Engineer: The target is the beta subunit of a bacterial aromatic-ring-hydroxylating dioxygenase.

Target sequence: MTANSNATAAWDINASLDKSDVPTPQEDHVDLPDLGTVLGTGALDGNLLLRPEEQYELEQFYYAEAALLDAQRFTQWAELFTDDCVYWMPIRQTRLTGQLDAEFTDRSSMEMAFYDDDKSVLRLRAHKLESAYAWGENPPSRTRRSFTNIRALSRDGDELSTSLNFTFFRGSYDREEDWWVGKRDDVLRRVDGRWRIARRSIFLDQTVILSRNLSHMF

Starting minibinder: NDLIEDLIEEFEELAEDFDERERAEFDRLYDAFIDAYRENRGNRRRLGRIVERYVDAFIDFLRRNRRRR

Backbone model:
Amino acid sequence: MTANSNATAAWDINASLDKSDVPTPQEDHVDLPDLGTVLGTGALDGNLLLRPEEQYELEQFYYAEAALLDAQRFTQWAELFTDDCVYWMPIRQTRLTGQLDAEFTDRSSMEMAFYDDDKSVLRLRAHKLESAYAWGENPPSRTRRSFTNIRALSRDGDELSTSLNFTFFRGSYDREEDWWVGKRDDVLRRVDGRWRIARRSIFLDQTVILSRNLSHMF
Amino acid sequence: NDLIEDLIEEFEELAEDFDERERAEFDRLYDAFIDAYRENRGNRRRLGRIVERYVDAFIDFLRRNRRRR
């Protein structure tokens, strides 16, 4: 049981004794496109409404992945990927208004990417990062990843397409703080009863590399 | 040492399917890495730099050869 260190200052006995919990009138008038879609009568922009236990499992998978990455266990993390995986992060190009649909490079056209890795390259990057943690940094950098808006998009056999938003903080003792914000689109495959990552596409919202050392995994 | 042994095993597995030209370039990089590792076993900071340098070189090699295929 966790210690309850300052509960008295945050505690409101009236809130705990309010039996009615009478809903206040909803004062947020959000202009939603379709309340029936939002309330689960169908997919919203490619959403697949999973059963609650399956959604819970999906979220726990990603939270565990974030814990591996923040614990610097990169070789264990790399084993979450299938042997035929693709790990891809395109180069973001700044475009004028009216050209926004060409904002990211296209993998199929052989344009350059920050990452375009198979499992073997991913394992090598994982080894590099664990070696840097073990022998390089003193003191080691701190990281914290937050994954939100975890959605299933579609299902195809034993594969599930998903999307999530991320923020990623890295602080170094002698360096400026680094922040990255973006989204990830994954294809997960069920292998021996567990989720594995068959494809990851990473889309940063920054058009400029905020850190001169892009030795991070997303 | 377990980190280096695992990395060496990974490099050896990568080499199993290279053609003659790919294998010749890989062998030169691999021999250079092994020599650097052996000469610096007792210096953790130098080992970290060696791993970083040679892993980057192997990744570049793999990406170049994948594009040619």

Analyst: All structures here are computed rather than measured, as is every verdict on whether a change helps binding, hurts it or leaves it alone.

Engineer: What does E9D do, in the binder's first helix?

Analyst: Predicted affinity is essentially unchanged. Neither glutamate nor the shorter aspartate engages the target consistently, which probably explains the tolerance. The starting design remains the baseline.

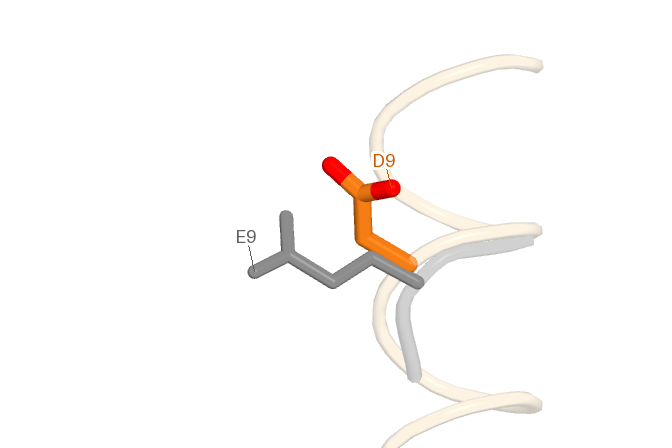
E9D, with no target residue near enough to draw; close-ups show the old side chain in gray, the new in orange and target residues in blue. The close-ups each come from a single predicted structure, whose polar contacts are dashed; a bond that most other predictions lack is treated as absent in the text.

Engineer: And E10V, next door?

Analyst: It scores level with the baseline and is not kept. Valine rests against target R123 as glutamate did, while binder E13 picks up a salt bridge to that arginine. Binder R66 also switches from target D118 to D116. Position 10 apparently needs no charge.

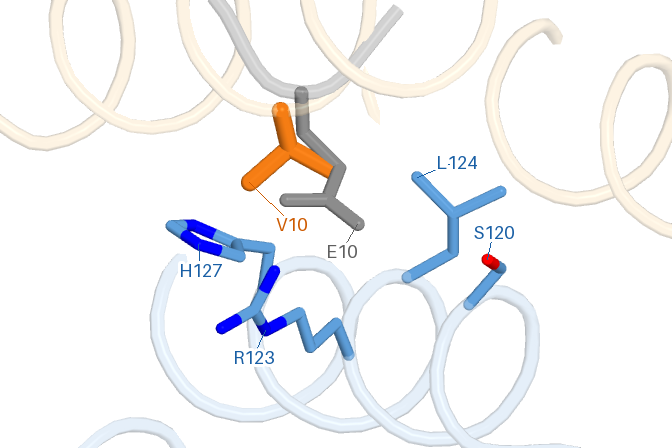
E10V with target S120, R123, L124 and H127.

Engineer: What about G48W, in the third helix?

Analyst: Predicted affinity holds steady, so glycine stays. It only grazes target W135, whereas tryptophan lies against A132, W135 and G136. However, binder E52 loses contact with target K128, so the extra bulk may cost as much as it brings.

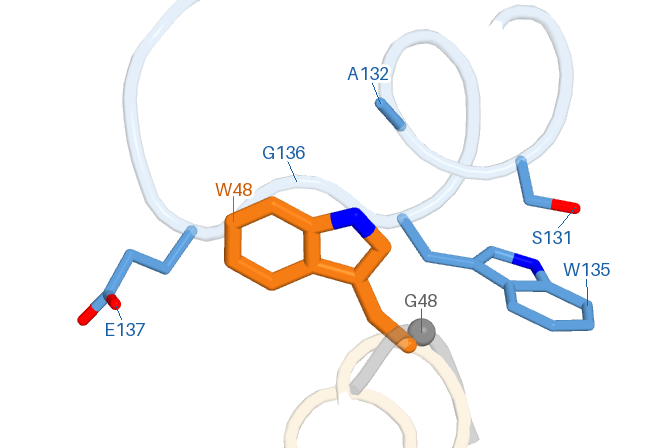
G48W with target S131, A132, W135, G136 and E137.

Engineer: How does L47F fare, in the same helix?

Analyst: This mutant is a poorer predicted binder. Both side chains meet target W135, so the ring finds no new partner. At the binder's tail, R66 lets go of target D118 and R67 touches M110. Leucine may simply fit better, though the contacts don't establish why.

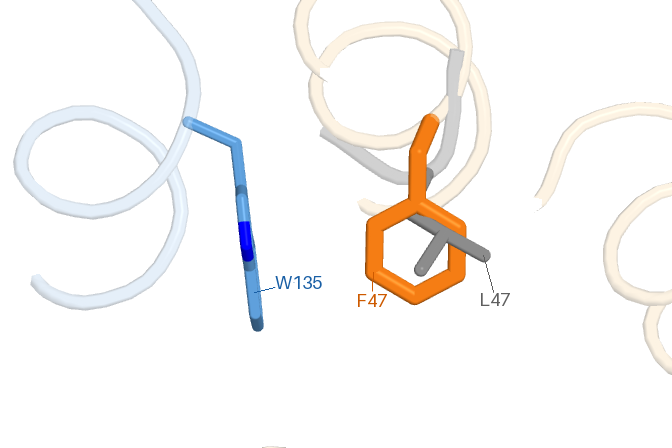
L47F with target W135.

Engineer: What happens with E10Q+E52W+L62F?

Analyst: Predicted affinity decreases. Q10 leaves target R123 for L124 and a hydrogen bond to H127. W52 keeps the contact with target K128 and adds L129, A132 and S215, while F62 shifts from V121 to L124. Binder L3 comes away from target W135. New contacts evidently don't guarantee a gain, and no single change can be blamed.

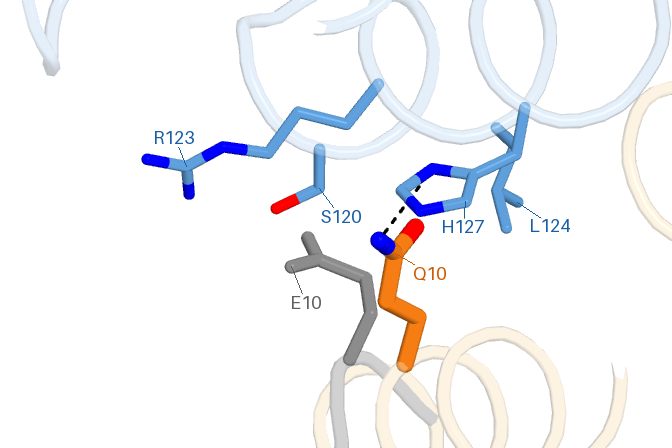
E10Q with target S120, R123, L124 and H127.

Engineer: And R66E, near the binder's C-terminus?

Analyst: It scores below the baseline. Arginine lies against target D118 and forms a salt bridge with it, while glutamate finds no lasting partner. This patch also holds D116 and D117, so a negative side chain is probably repelled.

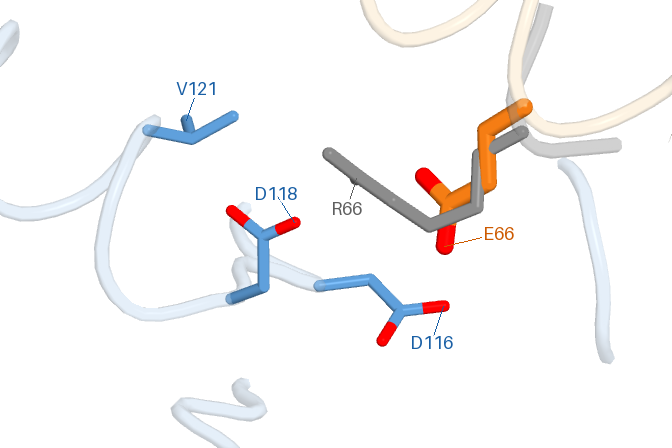
R66E with target D116, D118 and V121.

Engineer: Back in the first helix, what does D6S do?

Analyst: It makes no appreciable difference to predicted affinity. Aspartate and serine both just brush target H127, suggesting that the charge matters little here. The baseline stands.

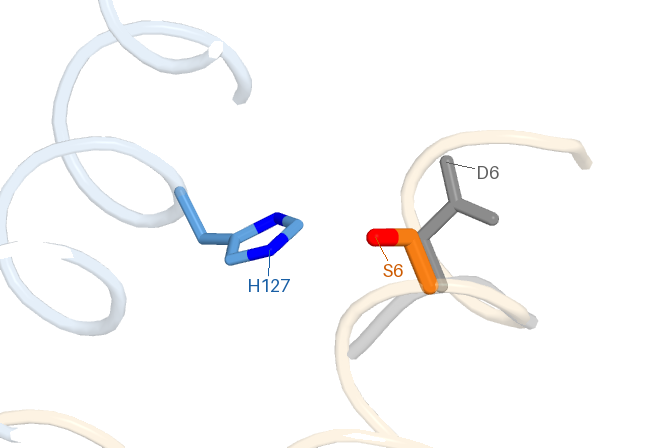
D6S with target H127.

Engineer: What about D56E, midway along the third helix?

Analyst: That gives a poorer predicted binder. Glutamate preserves the salt bridge to target K128 and also leans on that side chain, but binder R66 loses D118. The same loss is harmless in E10V, so it is an incomplete explanation. Perhaps the shorter aspartate suits the spacing to K128 better.

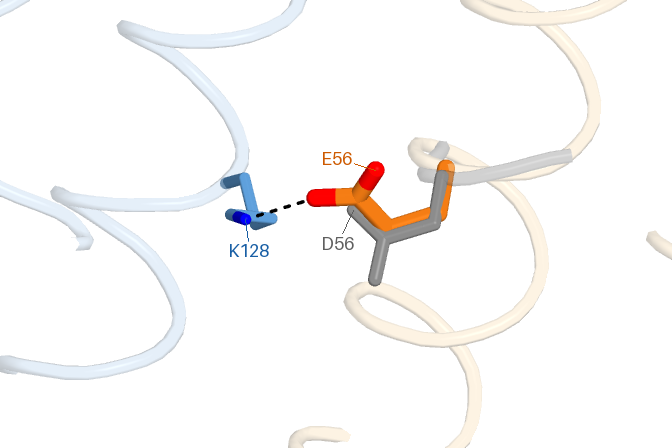
D56E with target K128.

Engineer: How does L7A+V55R+R66P come out?

Analyst: Predicted affinity decreases sharply, and the binder can't be placed reliably on the target, so its new contacts are unknown. In the baseline, L7 meets target H127, V55 meets L124 and K128, and R66 pairs with D118. Alanine removes nonpolar bulk, arginine brings positive charge toward K128, and proline cannot form a salt bridge. Any of these could contribute.

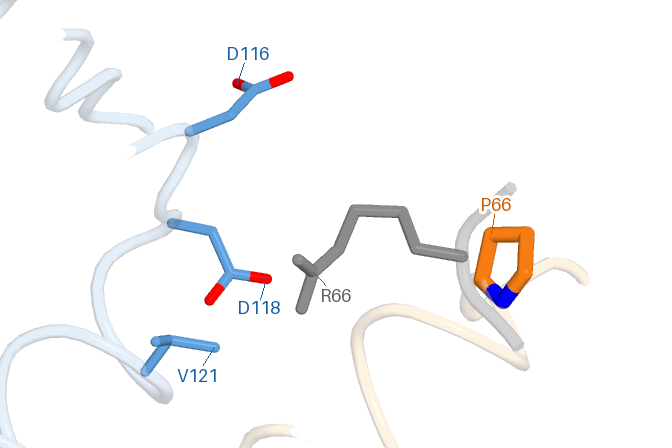
R66P with target D116, D118 and V121, the mutant overlaid on the baseline's pose.

Engineer: And D6P?

Analyst: The mutant scores on a par with the baseline and isn't adopted. Proline skims target H127 as aspartate does, although binder I4 loses target W135 and R66 loosens against D118. Proline usually disrupts helices, but may be tolerated this near the start of one.

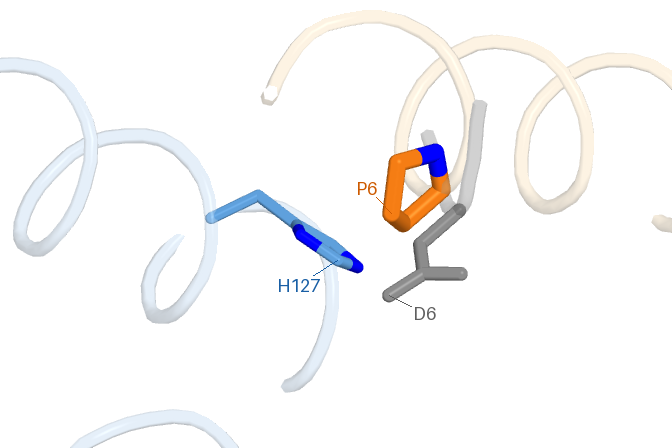
D6P with target H127.

Engineer: What does L7F do, one residue along?

Analyst: It is a much poorer predicted binder. Phenylalanine keeps leucine's contact with target H127 and reaches S131. Binder I4 loses target W135, and R63 gains a hydrogen bond to the backbone of target F114. D6P loses the I4 contact without penalty, so I suspect instead that the ring is too bulky for this spot.

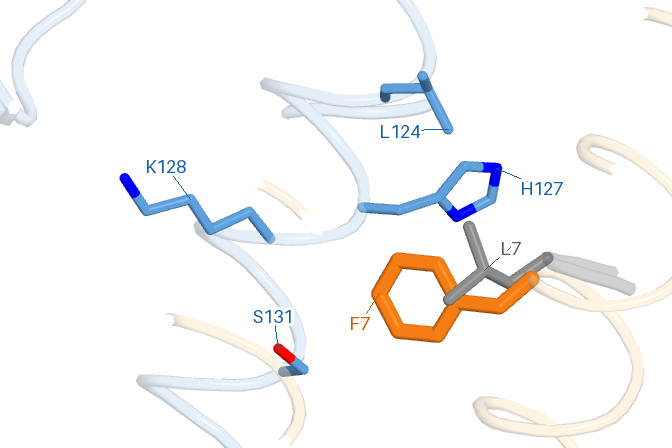
L7F with target L124, H127, K128 and S131.

Engineer: What about G48A, in the third helix?

Analyst: Predicted affinity increases, and this mutant becomes the baseline. Alanine sits against target W135, which glycine hardly reaches, and binder R66 trades target D118 for D116. A methyl group plausibly fills a small gap and steadies the helix, without the bulk that may cancel tryptophan's benefit.

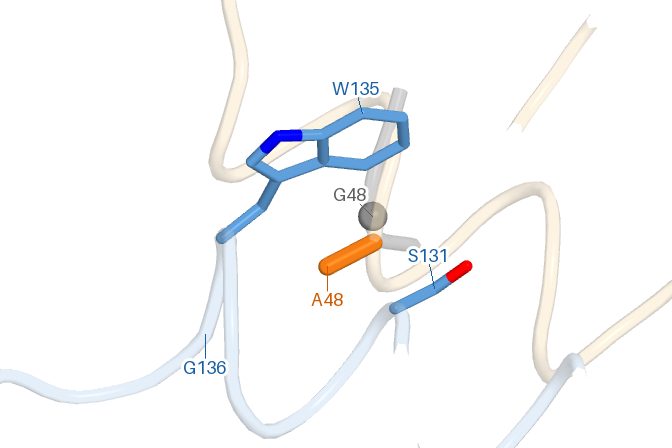
G48A with target S131, W135 and G136.

Engineer: And E52M on that background?

Analyst: It scores below the G48A baseline, so glutamate stays. Both residues lie against target K128, and the contacts show no other difference. Glutamate's negative charge probably complements the lysine even without a salt bridge. Tryptophan, in the earlier combination, also lacks that charge.

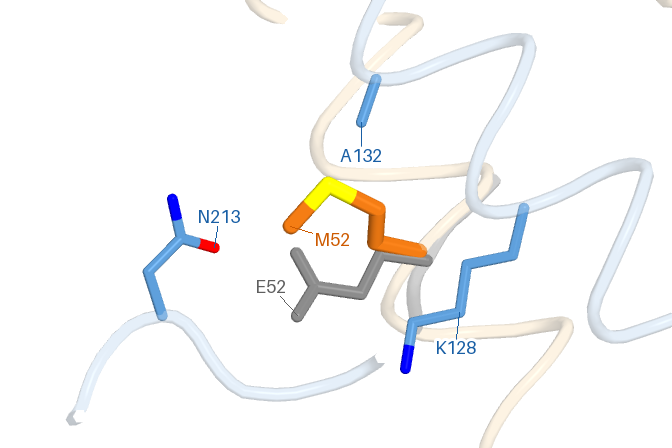
E52M with target K128, A132 and N213.

Engineer: How does R63K fare, late in the third helix?

Analyst: It is a better predicted binder and joins G48A in the baseline. Arginine hydrogen-bonds to the backbone of target A113. Lysine bonds to the backbone of D116 instead, forms a salt bridge with D117 and rests against V121. Both sit near the like-charged target R125, and binder R66 loses its bridge to D116. Lysine's compact charged tip seems to fit this acidic stretch better.

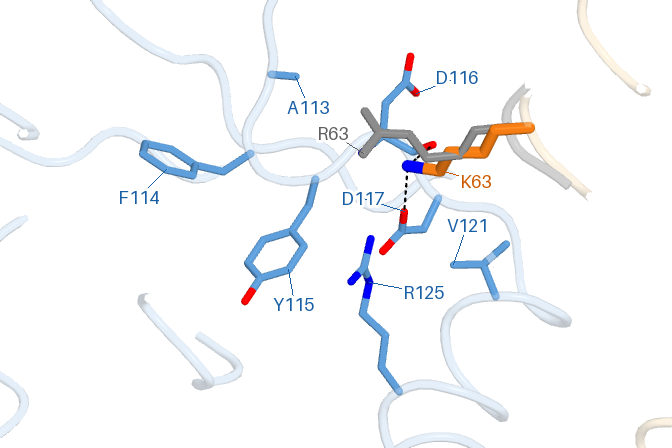
R63K with target A113, F114, Y115, D116, D117, V121 and R125.

Engineer: And its neighbor, L62Y?

Analyst: Predicted affinity stays about where it is, so leucine is retained. In this baseline it makes only glancing contact with target V121 and L124. Tyrosine hydrogen-bonds to D118 and lies against D118, S120 and V121. The contacts don't explain why that brings no gain.

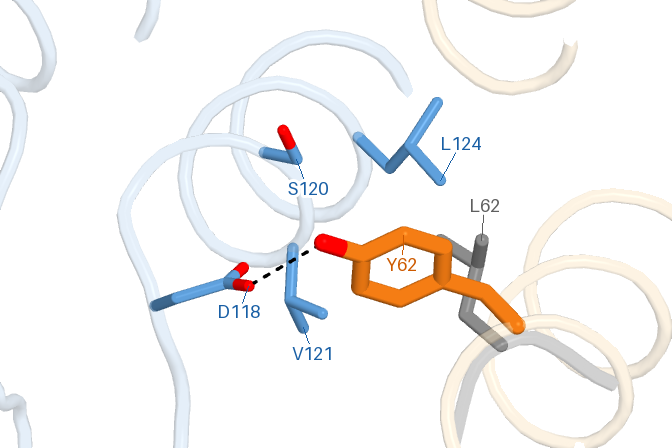
L62Y with target D118, S120, V121 and L124.

Engineer: What does E10V+F11I+R45V do, across the first and third helices?

Analyst: It scores above the baseline, and all three changes are kept. V10 maintains the contact with target R123, and I11 touches L124 more lightly than phenylalanine did. V45 settles against target E137, where arginine only skirted W135, G136 and N138. Binder E13 and R49 gain salt bridges to target R123 and E137 respectively, and L3 reaches target E130, while I4 loses W135. Smaller side chains may let their neighbors engage, but the credit belongs to the set. E10V alone was neutral on the starting design, and the other two are never isolated.

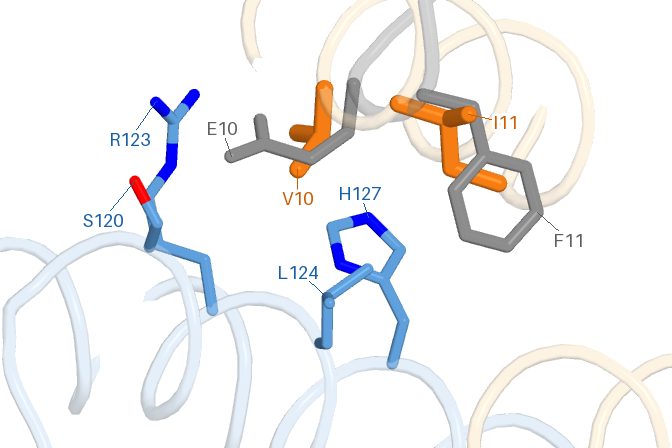
E10V and F11I with target S120, R123, L124 and H127.

Engineer: Which design is best overall?

Analyst: The one carrying E10V+F11I+R45V+G48A+R63K. It is a far better predicted binder than the start, and its interface is modelled with confidence.

Final sequence: NDLIEDLIEVIEELAEDFDERERAEFDRLYDAFIDAYRENRGNRVRLARIVERYVDAFIDFLKRNRRRR

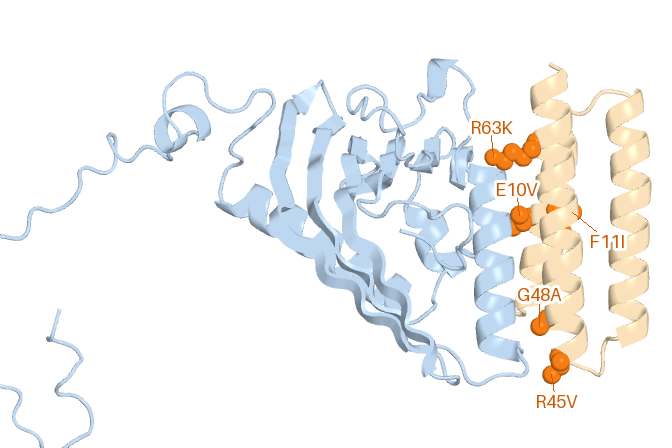
The whole final complex, with the target in pale blue, the binder in pale orange and side chains that differ from the start as orange spheres.

Engineer: So what does this target want from a binder?

Analyst: The predictions favor modest nonpolar side chains along the target's helical surface from V121 to W135. Binder L7 meets H127, V51 meets S131, V55 and I59 cover L124, and L3, L47 and A48 gather around W135. Leucine is preferred to phenylalanine at 47 and especially at 7, and alanine does best of the residues tried at 48.

They also favor complementary charges around that core: binder E52 and D56 by target K128, K63 at D117, and R66 by D116 and D118. The final model adds binder E13 at target R123 and R49 at E137, though neither is tested directly. Binder positions 6, 9, 10 and 62 tolerate the single changes tried.

Avoid an acid at 66, methionine at 52, a longer acid at 56 and the L7A+V55R+R66P combination. Be wary, too, of adding aromatic rings just to touch more of the target, since no mutant that does so improves predicted affinity.